# Substitutions in a minibinder against a CesT family chaperone

The starting design is a 63-residue minibinder that lays three helices against its target, a Tir chaperone protein (CesT) family protein from Comamonadaceae.

Target sequence: MNAIPSSPSPEAATRAQTDFLSQLALHIGVPVDSGFSLIAPHVVKGPAGLACRFHLHAERAAVLPEVLLPMAAQELAGAEVLKLLTLQAAILKEFGGYLGASAEGLLQLSSLSWIESPQDAATAMDMLNSLGVRVLQALVDEAVPASAPASA

Starting design: MKKSIAELQKEAFEEQLKKVPSDVIKYAKKDTIRLLKIIIEKHPKDEEVKKEAEEIIEIFENN

Here is the predicted structure of the unmutated complex.
């Protein structure tokens, strides 16, 4: 039975993993020799301005992208919580992702799939950035009732 | 739609269990439960929030 392993250090990474990260850096538009600067806990600024990072698979050239929202989970108001939990169901169902809290306590939006293509990983990060902005907007726009409106 | 928040999450989560690798599922459970525990701790007097969050934790822990 396997716990979720930590991402390997640069010294422990295989050539396939190092090449993967160099190509990922290229697709994201950061210097290719900075590939390990994409790996948690490090962050880069994504296209919508959210903090972005990846987890590198312990053994394979595969990553899980995630974005950190600029909102601590403990700062959510009660109405925001119910809205967030409703959004979580939709995110799980429609985007193959999930909301959680990072180890640092921030709201986190993450992929449910190891991504083995650097191009696909960059695309998924762009989608997670856009989704993160929508989540933040939904929380701000709604300061209103616990029950869903009759039409939406 | 008449389903509770916890029911909606249960259905969505069960669908993902069919196709998501178990190591990723464990990651998602851990981070989601962390969020829900913070929510419960922060909203001790909000019975509706607590009920939904505790029900979702139980769903995730039982799968």
């Amino acid at each position: 039975m396997n716990a979720i392993p930590s991402s390997p250090s640069p010294e422990a990474a295989t050539r396939a993993q190092t090449d993967f990260l160099s190509q990922l850096a290229l697709h994201i538009g950061v210097p290719v020799d900075s590939g390990f600067s994409l790996i948690a806990p490090h962050v880069v600024k994504g296209p919508a301005g959210l903090a972005c990072r990846f987890h590198l698979h312990a053994e394979r050239a595969a990553v899980l992208p995630e974005v950190l929202l600029p909102m601590a989970a403990q700062e959510l108001a009660g109405a925001e919580v119910l809205k967030l939990l409703t959004l979580q169901a939709a995110i799980l169902k429609e985007f193959g992702g999930y909301l959680g809290a990072s180890a640092e306590g921030l709201l986190q939006l993450s992929s449910l799939s190891w991504i083995e293509s650097p191009q696909d990983a960059a695309t998924a990060m762009d989608m997670l950035n856009s989704l993160g902005v929508r989540v933040l907007q939904a929380l701000v726009d709604e300061a209103v009732p616990a029950s869903a409106p009759a039409s939406a | 739609m008449k389903k509770s928040i916890a029911e909606l999450q249960k259905e969505a989560f069960e669908e993902q269990l069919k196709k998501v690798p178990s190591d990723v599922i464990k990651y998602a459970k851990k981070d989601t439960i962390r969020l829900l525990k913070i929510i419960i701790e922060k909203h001790p007097k909000d019975e509706e929030v607590k009920k939904e969050a505790e029900e979702i934790i139980e769903i995730f822990e039982n799968n």

Binder helix 1 follows the target helix bearing L82, L85, A89 and L92. Helix 2 crosses the target's strands around Y98 and A101, and helix 3 meets target V81, L82 and L85. All structures and binding effects here are model predictions, so experiments could show otherwise.

## Round 1: F60Y

Does F60Y tend to improve or spoil binding to the target?

Result: It is predicted to improve it. In binder helix 3, F60 has no steady target contact, while tyrosine grazes target Q88 and L92. Its hydroxyl may suit this partly polar edge. Elsewhere, binder L35 gains contact with target L107, and binder D31 loses its hydrogen bond to target Y98. F60Y joins the best design so far, the baseline for each new round.

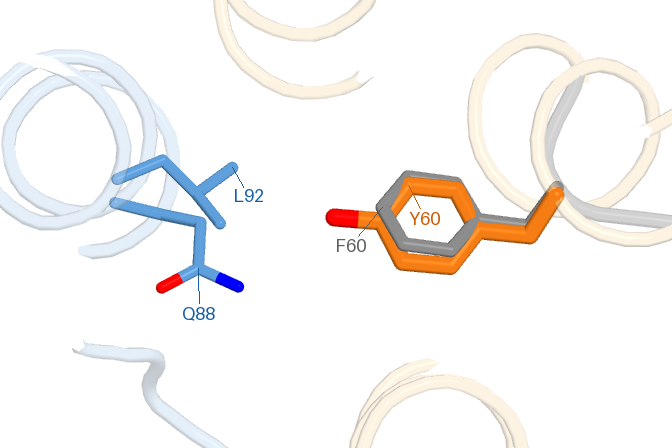
F60Y beside target Q88 and L92, with the old side chain gray, the new one orange and target residues blue. Each close-up shows one of several predicted models, with close polar atoms joined by dashes; some don't hold up in repeat predictions, and the text doesn't count them.

## Round 2: I5W

Before I5W goes on the order sheet, does it hurt binding?

Result: Yes, predicted binding suffers greatly. In binder helix 1, I5 rests against target L82 and L85, whereas tryptophan meets target T86 instead. The bulky ring probably fits the leucine patch poorly. I5 stays.

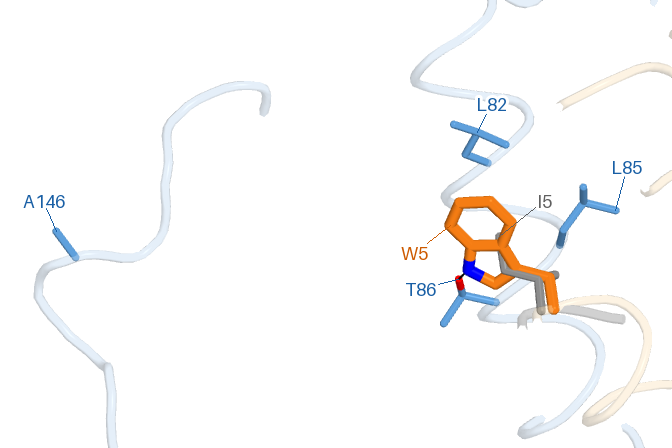
I5W with target L82, L85 and T86.

## Round 3: Q9S and E52R

Do Q9S and E52R render the binder less effective?

Result: Yes, far less effective in the prediction. In binder helix 1, Q9 hydrogen-bonds to the backbone of target L85 and lies against Q88 and A89. Serine only brushes A89, and binder I5 and A12 lose packing too. In helix 3, arginine at 52 turns a faint contact with target L85 into a closer one. Serine may be too short to hold helix 1 in place, though arginine could share the blame. Neither is kept.

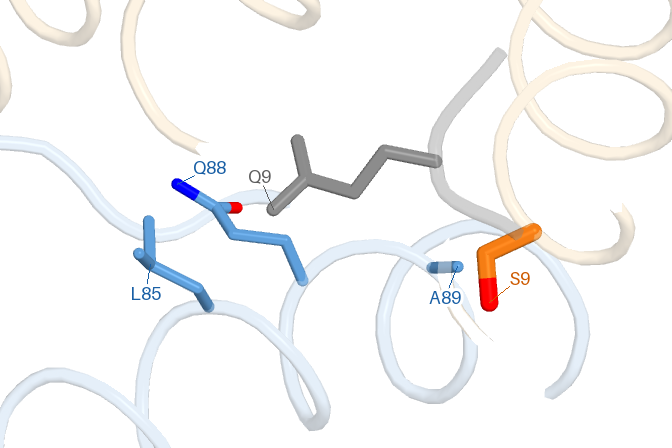
Q9S with target L85, Q88 and A89.

## Round 4: V24L and K26V

What would you expect V24L and K26V to do to binding strength, if anything?

Result: They are expected to weaken it. In binder helix 2, leucine keeps V24's contacts with target L64, L112 and W114 and adds S113, but binder D23 stops packing against W114. Position 26 swaps a glancing contact with target I4 for one with A3. Leucine may crowd the site, although its effect is not isolated. Both are dropped.

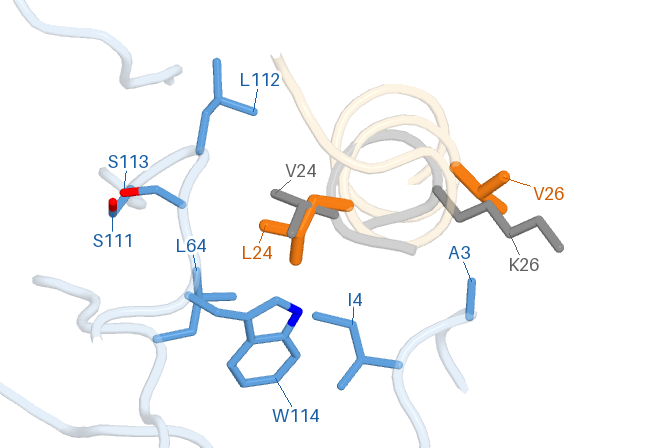
V24L and K26V with target A3, I4, L64, L112, S113 and W114.

## Round 5: V20I

Does V20I reduce binding to the target?

Result: Yes, it reduces predicted binding. This binder loop position touches target L112 with either side chain. Binder D23 loses packing against target W114, so the extra bulk may displace its neighbours, despite contacts gained elsewhere. V20 stays.

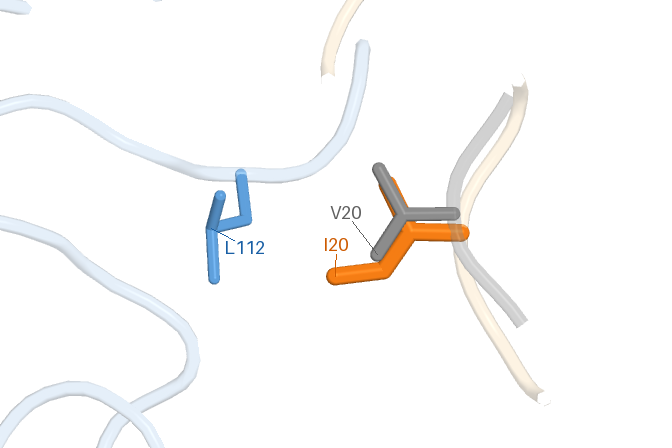
V20I with target L112.

## Round 6: K2S

How would you rate K2S as a modification to binding?

Result: Most likely neutral, as modelled. Neither lysine nor serine holds a lasting target contact from the binder's N-terminal loop. K2 stays.

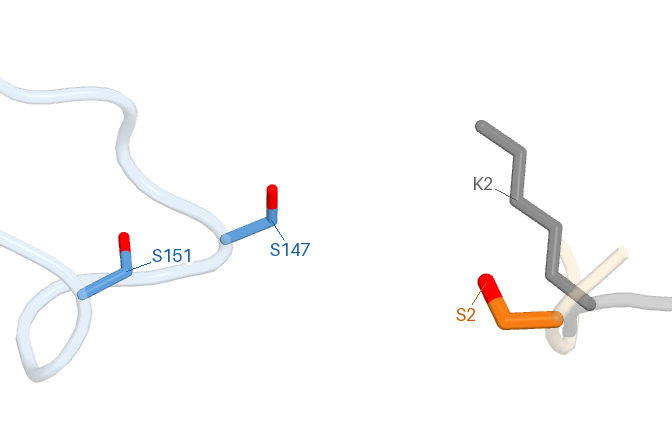
K2S with target S147 and S151.

## Round 7: A12L and D31A

Do A12L and D31A tend to improve or spoil binding?

Result: They tend to spoil it in the prediction. In binder helix 1, leucine meets target A89, L92 and K93, just as A12 does. In helix 2, alanine at 31 keeps the backbone hydrogen bond with target A101 and removes a negative charge near target E66, but gives up the bond to target Q108. Binder T32 also loses its bond to the backbone of target L99. These losses may outweigh the relief of repulsion, though leucine's bulk could also matter. Neither is kept.

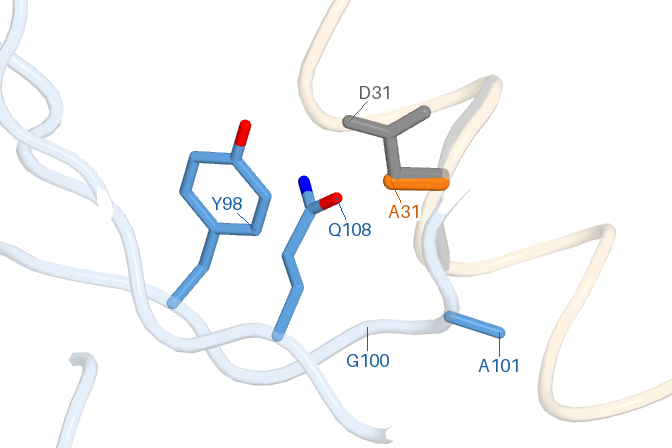
D31A with target Y98, G100, A101 and Q108.

## Round 8: V20A

Before ordering V20A, should we expect it to hurt binding?

Result: No, it is predicted to be essentially neutral. Alanine in the binder loop scarcely reaches target L112, but binder P21 gains contact with target W114 and binder D31 bonds to target Y98, perhaps compensating. V20 stays.

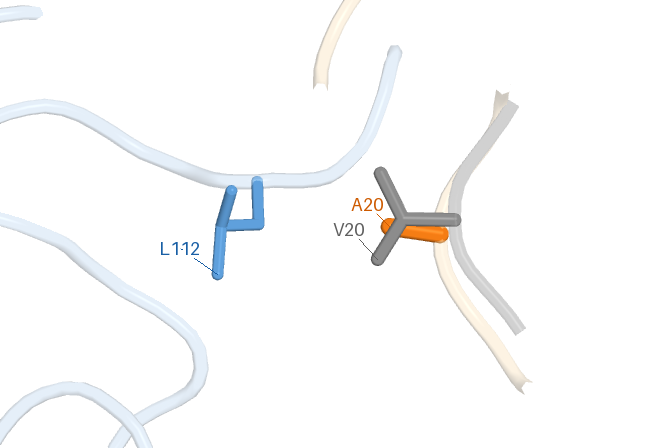
V20A with target L112.

## Round 9: L35R and I39M

Do L35R and I39M make the binder less effective?

Result: Yes, it is predicted to be much less effective. L35 in binder helix 2 sits among target L84, G100, A101 and L107. Arginine loses both leucines and hydrogen-bonds to target Q88, Y98 and the L99 backbone. A turn along, methionine keeps I39's contact with target V81. Placing a charge in a nonpolar site is the likelier cost, though the pair is not separated. Both are dropped.

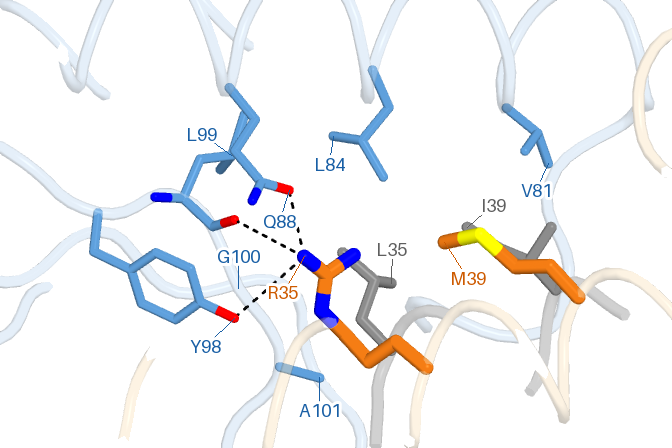
L35R and I39M with target V81, L84, Q88 and Y98 through A101.

## Round 10: Y27K and E52T

What, if anything, should Y27K and E52T do to binding strength?

Result: Probably strengthen it, by the prediction. In binder helix 2, lysine keeps Y27's contacts with target I4 and H55, loses L64, and adds a salt bridge to E66 and a hydrogen bond to Y98. Binder D31 also regains its bond to target Y98. Position 52 in helix 3 only skims target L82 and L85, before and after. A positive charge near both target E66 and binder D31 plausibly helps, but the gain belongs to the pair. Both join the best design so far.

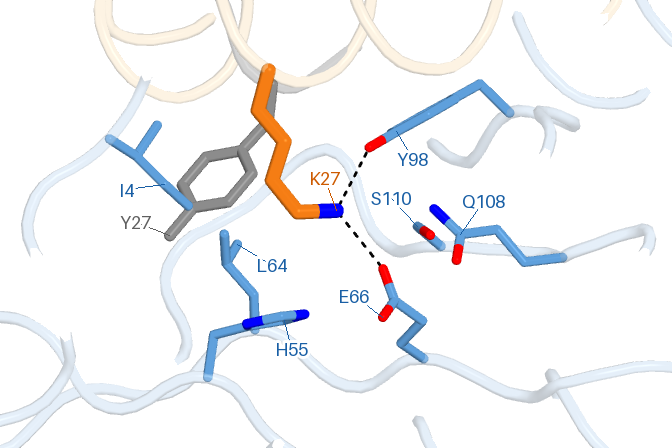
Y27K with target I4, H55, L64, E66 and Y98.

## Round 11: D23M

Does D23M reduce binding?

Result: No, predicted binding holds. D23 in binder helix 2 lies against target W114 and hydrogen-bonds to it, while methionine makes no steady contact. The contacts do not explain why this loss is tolerated. D23 stays.

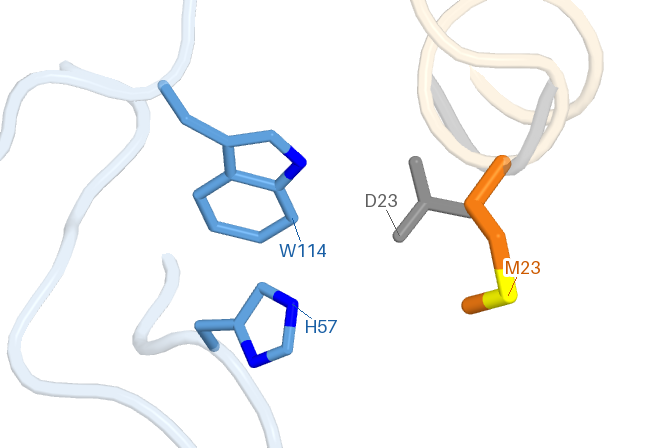
D23M with target H57 and W114.

## Round 12: I5W

How does I5W rate in the design carrying F60Y, Y27K and E52T?

Result: Most likely harmful to modelled binding. Here tryptophan keeps target L82 and hydrogen-bonds to T86, but again loses L85. Binder Q9 also loses its bond to that leucine's backbone, suggesting that the ring unsettles helix 1. I5 stays.

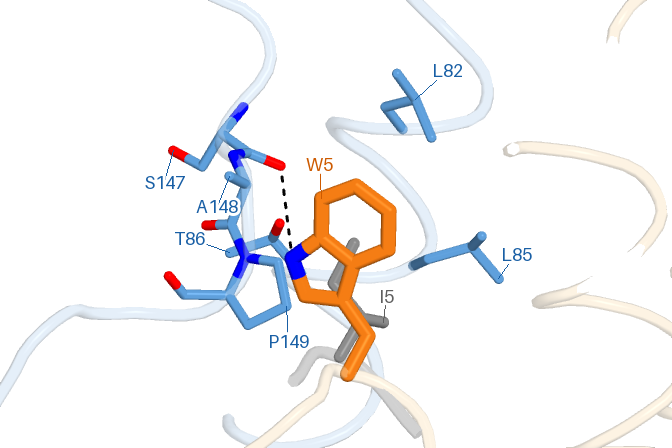
I5W with target L82, L85, T86 and S147 through P149.

## Round 13: K42T

Does K42T tend to improve or spoil binding?

Result: It seems to do neither in the prediction. Both side chains touch target Q74 from the end of binder helix 2, so lysine's length and charge appear dispensable. K42 stays.

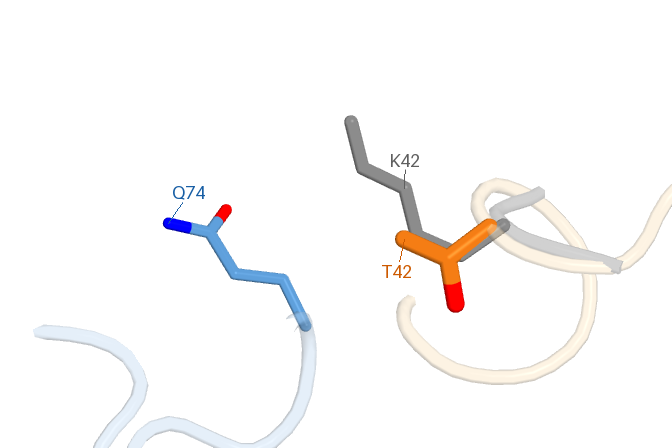
K42T with target Q74.

## Round 14: Q9D and V20M

Before Q9D and V20M go on the order sheet, do they hurt binding?

Result: Yes, computed binding suffers. Aspartate at binder position 9 lacks glutamine's amide donor and loses the hydrogen bond to the backbone of target L85. In the binder loop, methionine keeps V20's contact with target L112. The missing bond, the added bulk at 20, or both may be responsible. Neither is kept.

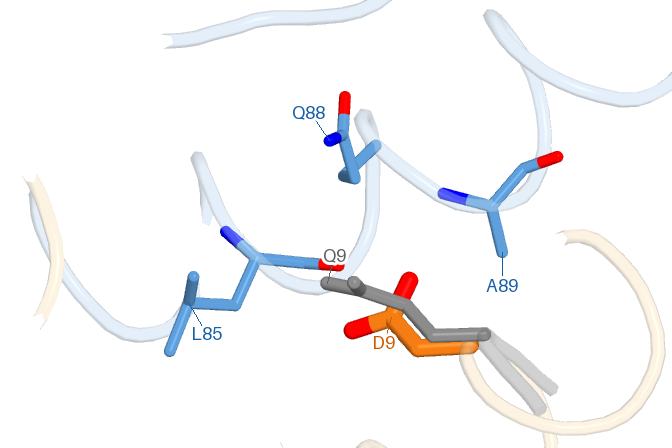
Q9D with target L85, Q88 and A89.

## Round 15: E48L

Does E48L render the binder less effective?

Result: No, it is predicted to be about equally effective. Glutamate and leucine both lean on target L82 from binder helix 3, and the more hydrophobic side chain finds no new partner. E48 stays.

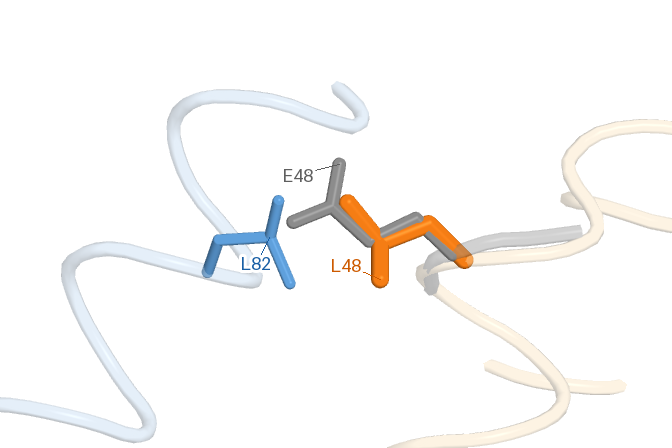
E48L with target L82.

## Round 16: Q9N and E14Q

What would you expect Q9N and E14Q to do to binding strength?

Result: They are expected to strengthen it. In binder helix 1, asparagine keeps the bond to the backbone of target L85 and the contact with A89. It no longer lies against target Q88, which now hydrogen-bonds to binder Y60, so the shorter amide may make room for that bond. Binder position 14 has no steady target contact either way, though its change of charge could contribute. Both are kept.

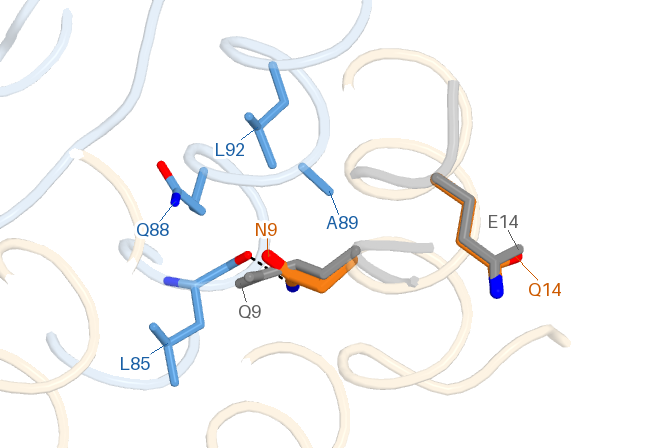
Q9N and E14Q with target L85, Q88, A89 and L92.

## The final design

The best design overall carries Q9N, E14Q, Y27K, E52T and F60Y. Its predicted binding is far better than the starting design's, and its interface is modelled with confidence.

Final sequence: MKKSIAELNKEAFQEQLKKVPSDVIKKAKKDTIRLLKIIIEKHPKDEEVKKTAEEIIEIYENN

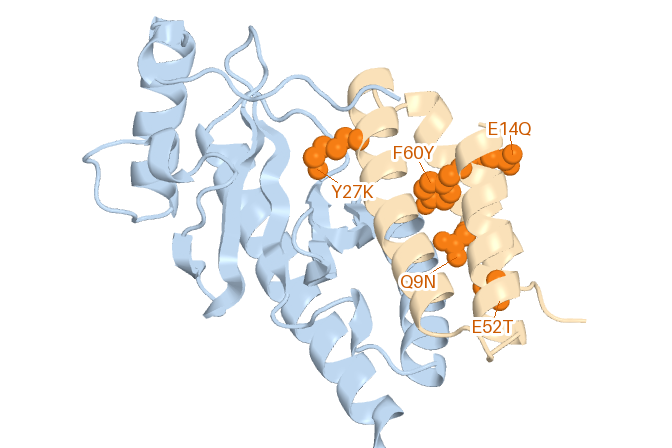
The final complex, with the target pale blue, the binder pale orange and side chains that differ from the start as orange spheres.

## What this target wants from a binder

The predictions favor aliphatic side chains on the target's nonpolar patches: binder I5 against L82 and L85, V24 against L64, L112 and W114, and L35 against G100, A101 and L107.

They also favor well-placed polar groups: an amide at binder position 9 for the backbone of target L85, lysine at 27 for target E66, aspartate at 31 for target Q108, and tyrosine at 60 beside target Q88. The evidence for positions 9, 24, 27, 31 and 35 comes from paired substitutions and is less certain.

Binder positions 2, 23, 42 and 48 tolerate the substitutions tried. The predictions argue against tryptophan at 5, extra bulk at 20 and possibly 24, and probably against losing the amide at 9 or placing arginine at 35, even though it makes new hydrogen bonds.